The surface this antibody Fv covers on YkvR, an uncharacterized protein from Bacillus subtilis, is mostly β-strand. It offers alanines and tyrosines to pack against, several glutamates, exposed backbone for hydrogen bonding, and a positive patch formed by a lysine and an arginine.

Target sequence: MKTLRLNNVTLEMAAYQEESEPKRKIAFTLNVTSETYHDIAVLLYEKTFNVEVPERDLAFRGEMTNYSTSLTNLYEPGAVSEFYIEITEIDKNADS

Starting binder: VH: QITLKESGPTLVKPTQTLTLTCTFSGFSFYNVGIIISWIRQPPGKALEWLASINWRDNKRYNPSLKSRLTVTKDTSKNQVVLTMTNMDPVDTATYYCARSDSFTLQYWGQGTLVTVSS VL: DIQMTQSPSSLSTSVGDRVTITCRASQDVDDNLAWYQQKPGKAPKLLIYDATNLQSGVASRFSGSGSGTDFTFTISSLQPEDVATYFCQQYLSFPLTFGQGTKLEIK

In silico complex, binder last:
């Protein structure tokens, strides 16, 4: 299980994948409970992030390019919903 | 119950284009987080990943074969289609489609042997 | 690309013996490593994920250990039904890559 920091908020990823070409990208899942849902949702509304994955020596500025959730958590307190998220590096060399 | 099944020709001639269809049931691309991959295995050899497609139509290809591969999906039909151009006898293999959960390949089709021969 | 190298390529041993198979990645893959069992004419079956976690429904005699670049798959006591080829696979990054396999036989 790997540690993720988004805008200095620490999260534990349940699953993780990375790409470096053409841009840095991470794909990951979070296990979200009814108790943590609000804080996670508020964080993800930022849409752009300082991303760190210390275990991979990875750090970049990124934007969320994909998002999905499991719907299984709707019926029971304490149930776990799986959030799937992709964050892609923002291109600093864009036209001006 | 989650199942996947590969279909298509079992014999193709060199230079021809192979088209394989993966038909699955027990889930759909309307379910979020679904990734389908194509993997092949030449007789007696290692598995080789070819391509993947997710529910958002993001596609990934093995770089060594990228110019020859196309993967597409039809969400309403529960199908993923692999096309591989310019087939050669070295491409003789069993071709599998598989579904990932949490990035591991947990559900596999039975595979289909494709022989490339004159 | 991350190359996966398995050792040994084949192994012949007796029922009840402890079996050890190793897998080495050319780059650090953290714990993003799976082990599969494949019997002749069949699709692979996932046994171990995240290097050490037993897949649901898999016998407890199977285990995995390691992280980074060096991984070990163990069968604590070989059973007749365990005759198969075993593969490691990294899924940290694309392209997804597999080991060449270890063919396990019973003497």
């Amino acid at each position: 299980m790997k540690t993720l920091r988004l805008n200095n908020v620490t999260l534990e990823m349940a699953a993780y994948q990375e790409e470096s070409e053409p841009k840095r990208k991470i794909a990951f899942t979070l296990n979200v409970t009814s108790e943590t849902y609000h804080d996670i949702a508020v964080l993800l509304y930022e849409k752009t992030f300082n991303v760190e994955v210390p275990e991979r020596d990875l750090a970049f500025r990124g934007e969320m390019t994909n998002y999905s959730t499991s719907l299984t958590n709707l019926y029971e307190p304490g149930a776990v919903s799986e959030f799937y998220i992709e964050i892609t590096e923002i291109d600093k060399n864009a036209d001006s | 119950q989650i199942t996947l099944k590969e279909s298509g020709p079992t014999l193709v001639k060199p230079t021809q284009t192979l088209t394989l269809t993966c038909t699955f049931s027990g889930f759909s691309f309307y379910n979020v987080g679904i990734i389908i991959s194509w993997i092949r295995q030449p007789p007696g050899k290692a598995l080789e990943w070819l391509a993947s497609i997710n529910w958002r139509d993001n596609k990934r290809y093995n770089p060594s074969l990228k110019s020859r591969l196309t993967v597409t999906k039809d969400t309403s039909k529960n199908q993923v289609v692999l096309t591989m151009t310019n087939m050669d006898p070295v491409d003789t293999a069993t071709y599998y489609c598989a579904r990932s959960d949490s990035f591991t390949l947990q559900y596999w089709g039975q595979g289909t042997l494709v022989t490339v021969s004159s | 690309d991350i190359q996966m190298t398995q050792s040994p390529s084949s192994l012949s041993t007796s029922v009840g013996d402890r079996v050890t198979i190793t897998c080495r990645a050319s780059q650090d893959v953290d714990d993003n490593l799976a082990w599969y069992q494949q019997k002749p004419g069949k699709a692979p079956k996932l046994l171990i994920y995240d290097a050490t976690n037993l897949q649901s429904g898999v016998a407890s005699r199977f285990s995995g250990s390691g992280s980074g670049t060096d991984f070990t798959f163990t069968i604590s006591s070989l059973q007749p039904e365990d005759v198969a080829t075993y593969f490691c696979q990294q899924y940290l990054s694309f392209p997804l890559t597999f080991g060449q396999g270890t063919k396990l036989e019973i003497k």

All structures and outcomes here are computed predictions, and none has been confirmed by experiment. Binder residues carry H: or L: for the heavy or light chain, target residues have no prefix, and numbering runs sequentially along each chain. Each design is built on and compared with the best so far, called the reference.

## H:S102K + L:L92D

H:S102 hydrogen-bonds to E82, while L:L92 lies against Y16 and E18 and pairs its backbone with that of E18. Does putting lysine and aspartate in their places improve or worsen predicted binding?

It worsens it greatly, and the starting design remains the reference. No reliable pose emerges, so new contacts cannot be read. Aspartate beside E18 may be repelled, but either mutation could be responsible.

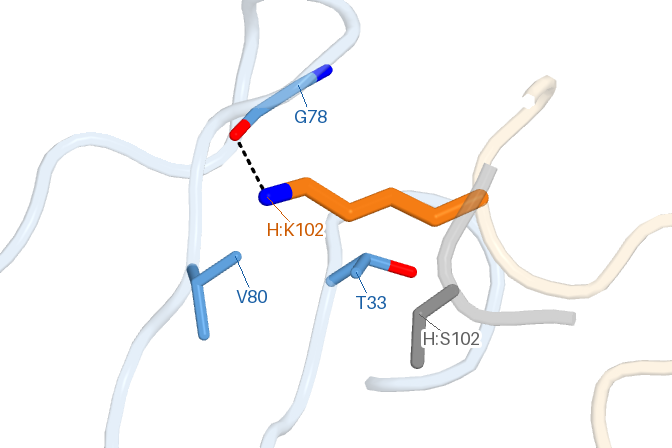
H:S102K near T33, G78 and V80, with the old binder laid onto the new pose; in the close-ups, old side chains are gray, new ones orange and target residues blue. These views use one predicted model apiece and draw its polar contacts as dashes; the text counts only contacts that most of the models share.

## L:F94L

L:F94, in CDR-L3, rests on Q17. In the model, does a leucine here tighten or loosen the complex?

Neither; the modelled complex is about as tight, and the reference stays. Leucine keeps Q17, reaches E19 and forms a backbone hydrogen bond with E18, while heavy-chain contacts shift around N66 and S68. The aromatic ring appears dispensable.

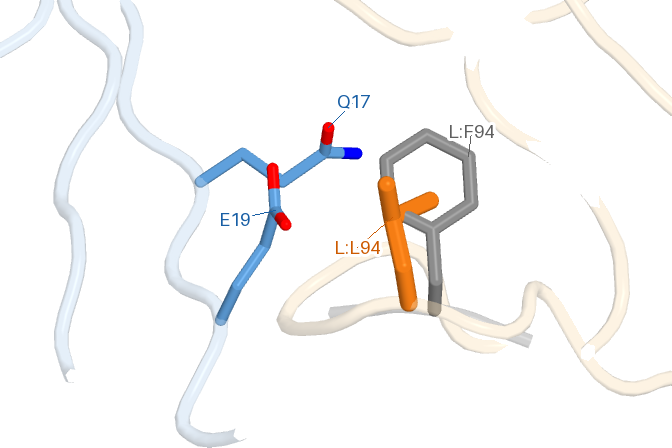
L:F94L beside Q17 and E19.

## H:V32Y + L:N32M

H:V32 in CDR-H1 sits against S68 and T69, and L:N32 in CDR-L1 hydrogen-bonds to K2 and the Y16 backbone. If they become tyrosine and methionine, does predicted binding suffer?

Yes, severely, and both mutations are dropped. The binder cannot be placed with confidence. Tyrosine may be too bulky for the valine's site, and methionine is a poor polar partner for K2, but these effects cannot be separated.

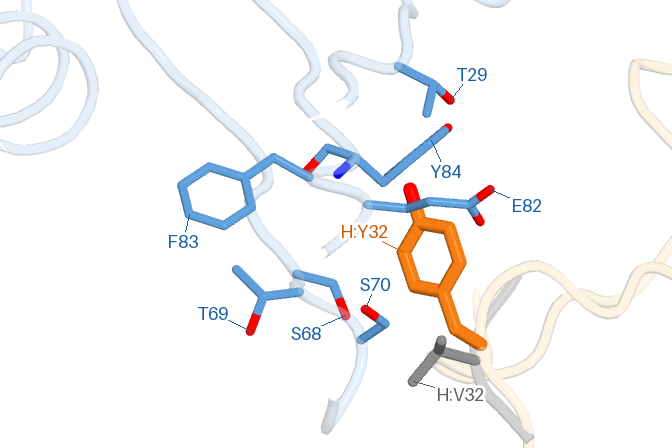
H:V32Y near S68, T69, S70 and Y84, with the old binder overlaid on the new pose.

## H:R60H + L:L92K

H:R60 in CDR-H2 forms a salt bridge with E19, though it lies near the like charge of K25. L:L92 contacts Y16 and E18. Do histidine and lysine here make a better or a worse binder?

A far worse one is predicted, so the reference holds. There is no trustworthy pose to inspect. Mostly neutral histidine probably gives up the salt bridge, and lysine may replace leucine's nonpolar packing poorly.

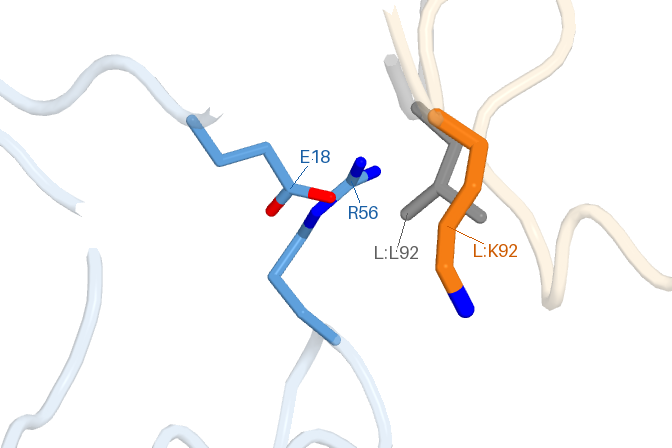
L:L92K near E18 and R56, with the old binder superimposed on the new pose.

## L:F94T

Consider again L:F94 and its contact with Q17. Can you tell whether a small, polar threonine improves or worsens predicted binding?

Neither; it looks neutral and is not kept. Threonine only grazes E18 and E19, and L:D30 loses its salt bridge to R56. Heavy-chain gains, including H:I35 against Y84, may compensate.

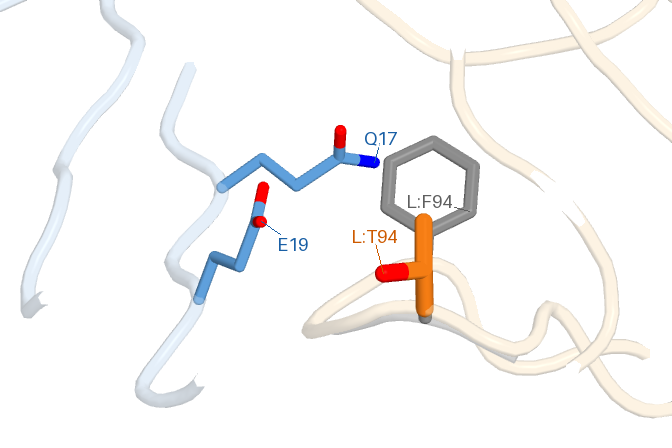
L:F94T with Q17 and E19.

## H:N54Y + H:R56L

In CDR-H2, H:N54 hardly reaches N66 and E86, while H:R56 leans on N66. Do tyrosine and leucine tighten or loosen the modelled complex?

They leave it about as tight, and the reference is unchanged. H:Y54 merely brushes Q17 and Y84, and H:L56 settles against S68 and Y84. Elsewhere H:N58 gains a hydrogen bond to E86 and H:F103 leaves A27, among other shifts that seem to cancel.

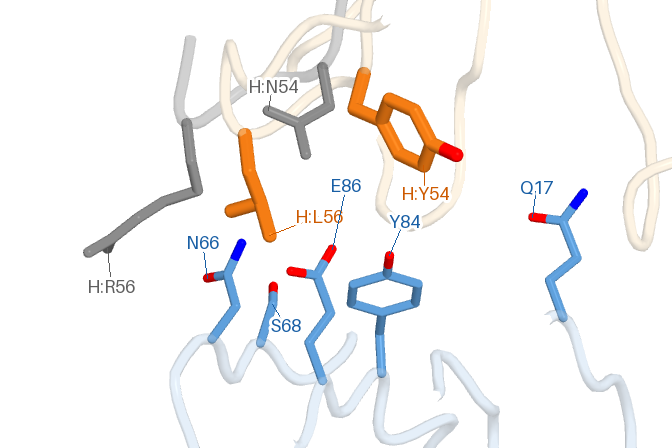
H:N54Y + H:R56L among Q17, N66, S68, Y84 and E86.

## H:R56N + L:S93V

H:R56 touches N66, and L:S93 in CDR-L3 touches E18. With asparagine and valine there, would binding be expected to suffer?

No, predicted binding improves slightly, and this becomes the reference. H:N56 adds a hydrogen bond to its contact with N66, L:V93 stays against E18, and L:L92 now also reaches the target's R56. Pairing the amides may help, as may valine's firmer shape, but neither earns the credit alone.

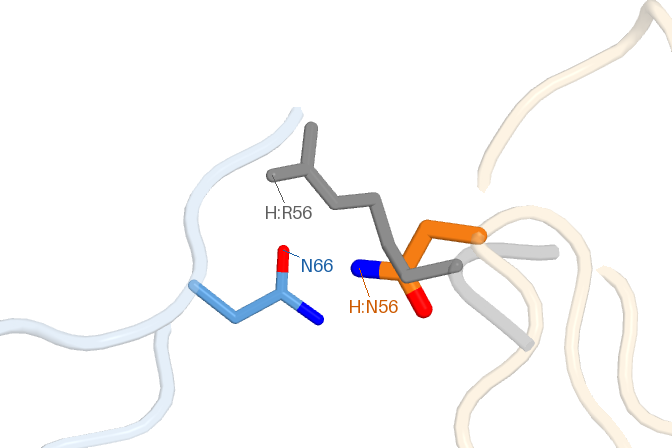
H:R56N next to N66.

## H:N54Y + L:L92N

H:N54 is still at the fringe of N66 and E86, whereas L:L92 nestles against Y16, E18 and R56. Would you judge the design with tyrosine and asparagine a better or a worse binder?

A much worse binder, by prediction, and it is set aside. Its pose is too uncertain to interpret. Since H:N54Y is tolerated in an earlier pairing, suspicion falls on losing the hydrophobic leucine, although that mutation is not tested alone.

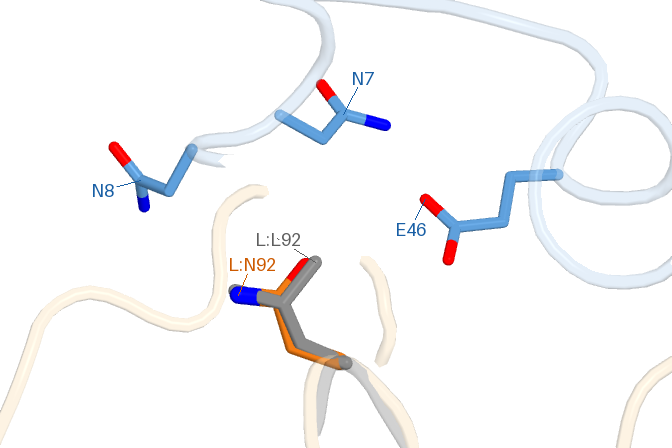
L:L92N with N7, N8 and E46, the old binder being laid over the new pose.

## L:L92H + L:V93K

L:L92 bonds to the E18 backbone and contacts Y16, E18 and R56, and its neighbour L:V93 also meets E18. Do histidine and lysine improve or worsen computed binding?

They worsen it sharply, and the reference stands. A lysine near E18 might look attractive, yet no dependable pose results. Every design replacing L:L92 has fared this badly, which suggests that leucine anchors the loop, though a second mutation is always present.

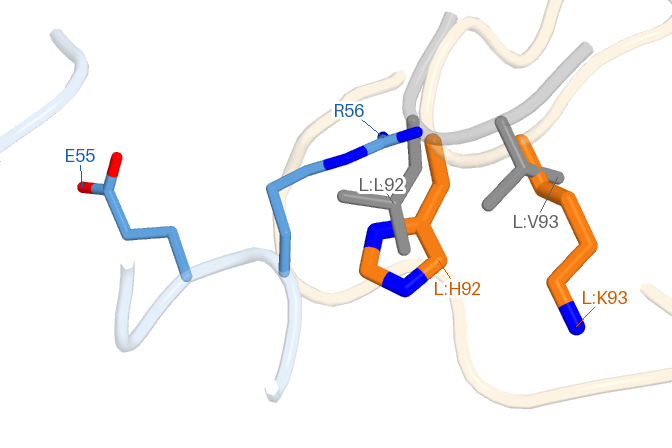
L:L92H + L:V93K near E55 and R56, with the old binder overlaid on the new pose.

## H:S102R + L:F94L

In the reference, H:S102 of CDR-H3 only skims A15 and E82, and L:F94 rests on Q17. In the model, do arginine and leucine tighten or loosen the complex?

They tighten it, giving a new reference. H:R102 lies along A15 and forms a salt bridge with E82. L:L94 again contacts Q17 and E19 and bonds to the E18 backbone, while L:L92 loses its packing against E18. Because L:F94L alone is neutral in the starting design, arginine's reach and charge are the likelier cause, though the mutations may cooperate.

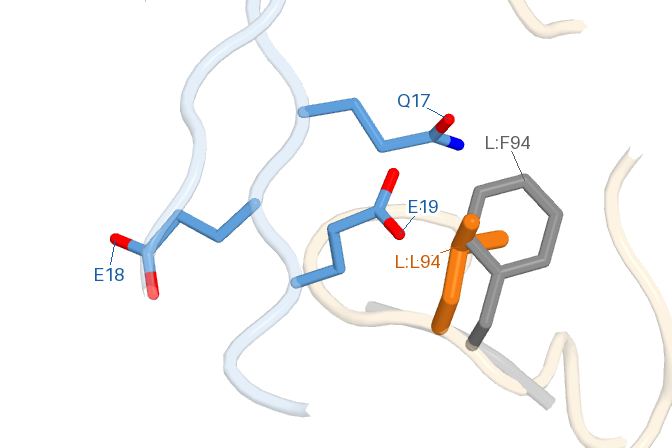
L:F94L alongside Q17, E18 and E19.

## H:N54R

H:N54 now makes only glancing contact with Y84 and E86. If it becomes arginine, does predicted binding suffer?

Yes, it does, and asparagine stays. H:R54 packs against and hydrogen-bonds to Y84 and forms a salt bridge with E86. However, H:R102 loses its bridge to E82 while gaining contact with A14, and L:D28 loses a backbone hydrogen bond to R56. The local gain may cost more valuable interactions elsewhere.

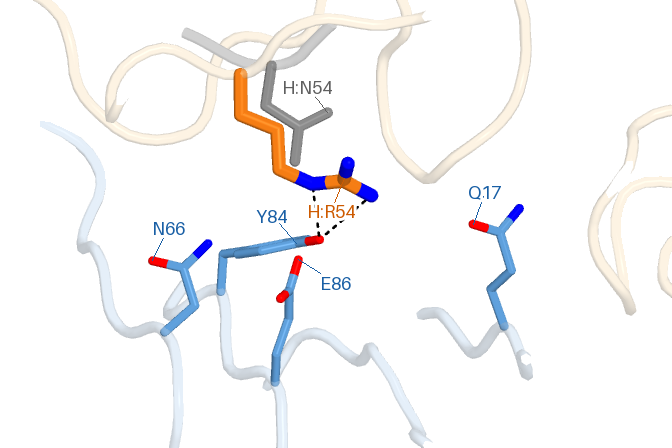
H:N54R among Q17, N66, Y84 and E86.

## H:N56H + L:N32Y

H:N56 hydrogen-bonds to N66, and L:N32 to K2 and the Y16 backbone. Do histidine and tyrosine turn this into a better or a worse binder?

A worse one, the model predicts, so neither is kept. Histidine preserves the bond to N66, while tyrosine lies against K2 and Y16 without hydrogen bonding. Depriving K2 of a polar partner is a plausible cause, although histidine may contribute.

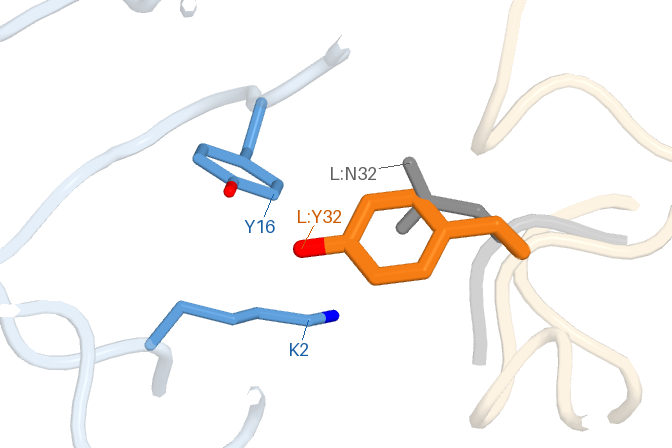
L:N32Y beside K2 and Y16.

## H:W55V

The large ring of H:W55, in CDR-H2, covers S68 and Y84. Does shrinking it to valine improve or worsen predicted binding?

It improves it slightly, and the mutation joins the reference. Valine scarcely reaches S68, but H:V32 gains contact with S70 and E82, and H:N56 packs against N66. Removing bulk may let these neighbours sit closer.

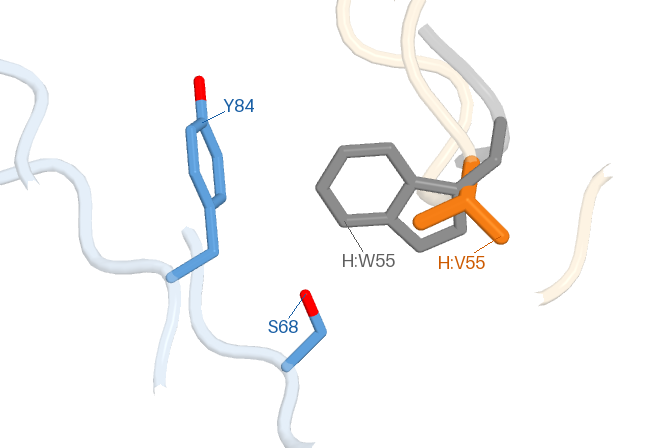
H:W55V with S68 and Y84.

## L:N32E

L:N32 still hydrogen-bonds to K2 and the Y16 backbone. Does glutamate tighten or loosen the modelled complex?

It tightens it a little and is carried forward. L:E32 gives up the Y16 bond but forms a salt bridge with K2, and H:V32 gains contact with Y84. Charge pairing with K2 probably helps, consistent with the poorer designs carrying methionine or tyrosine here.

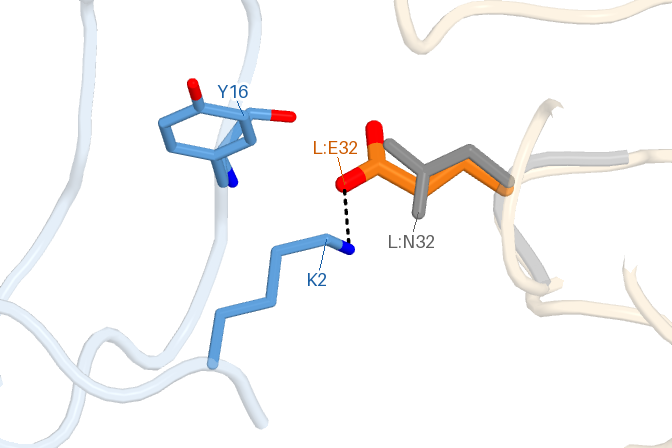
L:N32E beside K2 and Y16.

## What YkvR asks of a binder

The best design overall is H:W55V + H:R56N + H:S102R + L:N32E + L:S93V + L:F94L. It is predicted to bind far better than the start, with moderate confidence in its interface.

Final binder: VH: QITLKESGPTLVKPTQTLTLTCTFSGFSFYNVGIIISWIRQPPGKALEWLASINVNDNKRYNPSLKSRLTVTKDTSKNQVVLTMTNMDPVDTATYYCARSDRFTLQYWGQGTLVTVSS VL: DIQMTQSPSSLSTSVGDRVTITCRASQDVDDELAWYQQKPGKAPKLLIYDATNLQSGVASRFSGSGSGTDFTFTISSLQPEDVATYFCQQYLVLPLTFGQGTKLEIK

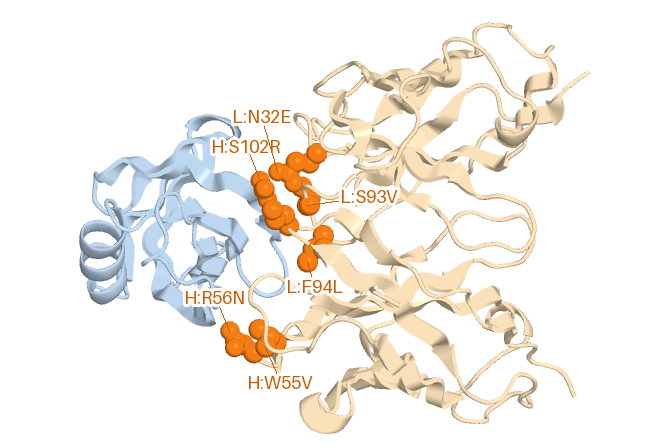
The whole final complex, with the target pale blue, the binder pale orange and side chains that differ from the start as orange spheres.

The predictions favor nonpolar side chains along the strand from A15 to E19. H:F103, never varied, covers A15, Y16, Q17, A27 and Y84. L:L92 lies against Y16 and R56, and the CDR-L3 backbone hydrogen-bonds to Q17 and E18. The L:L94 position is more forgiving, also accepting phenylalanine or threonine.

Around this core they favor complementary charges: H:R102 for E82, H:R60 for E19 and E86, L:D30 for K2 and R56, and L:E32 for K2. Along N66 to S70, compact side chains appear to suit the surface, namely H:V32, H:V55 and the hydrogen-bonding H:N56.

The predictions argue against polar or charged replacements for L:L92 and large, uncharged ones for L:E32, though both warnings rest on paired mutations. They also disfavor arginine in place of H:N54, where a new salt bridge comes with the loss of an existing one.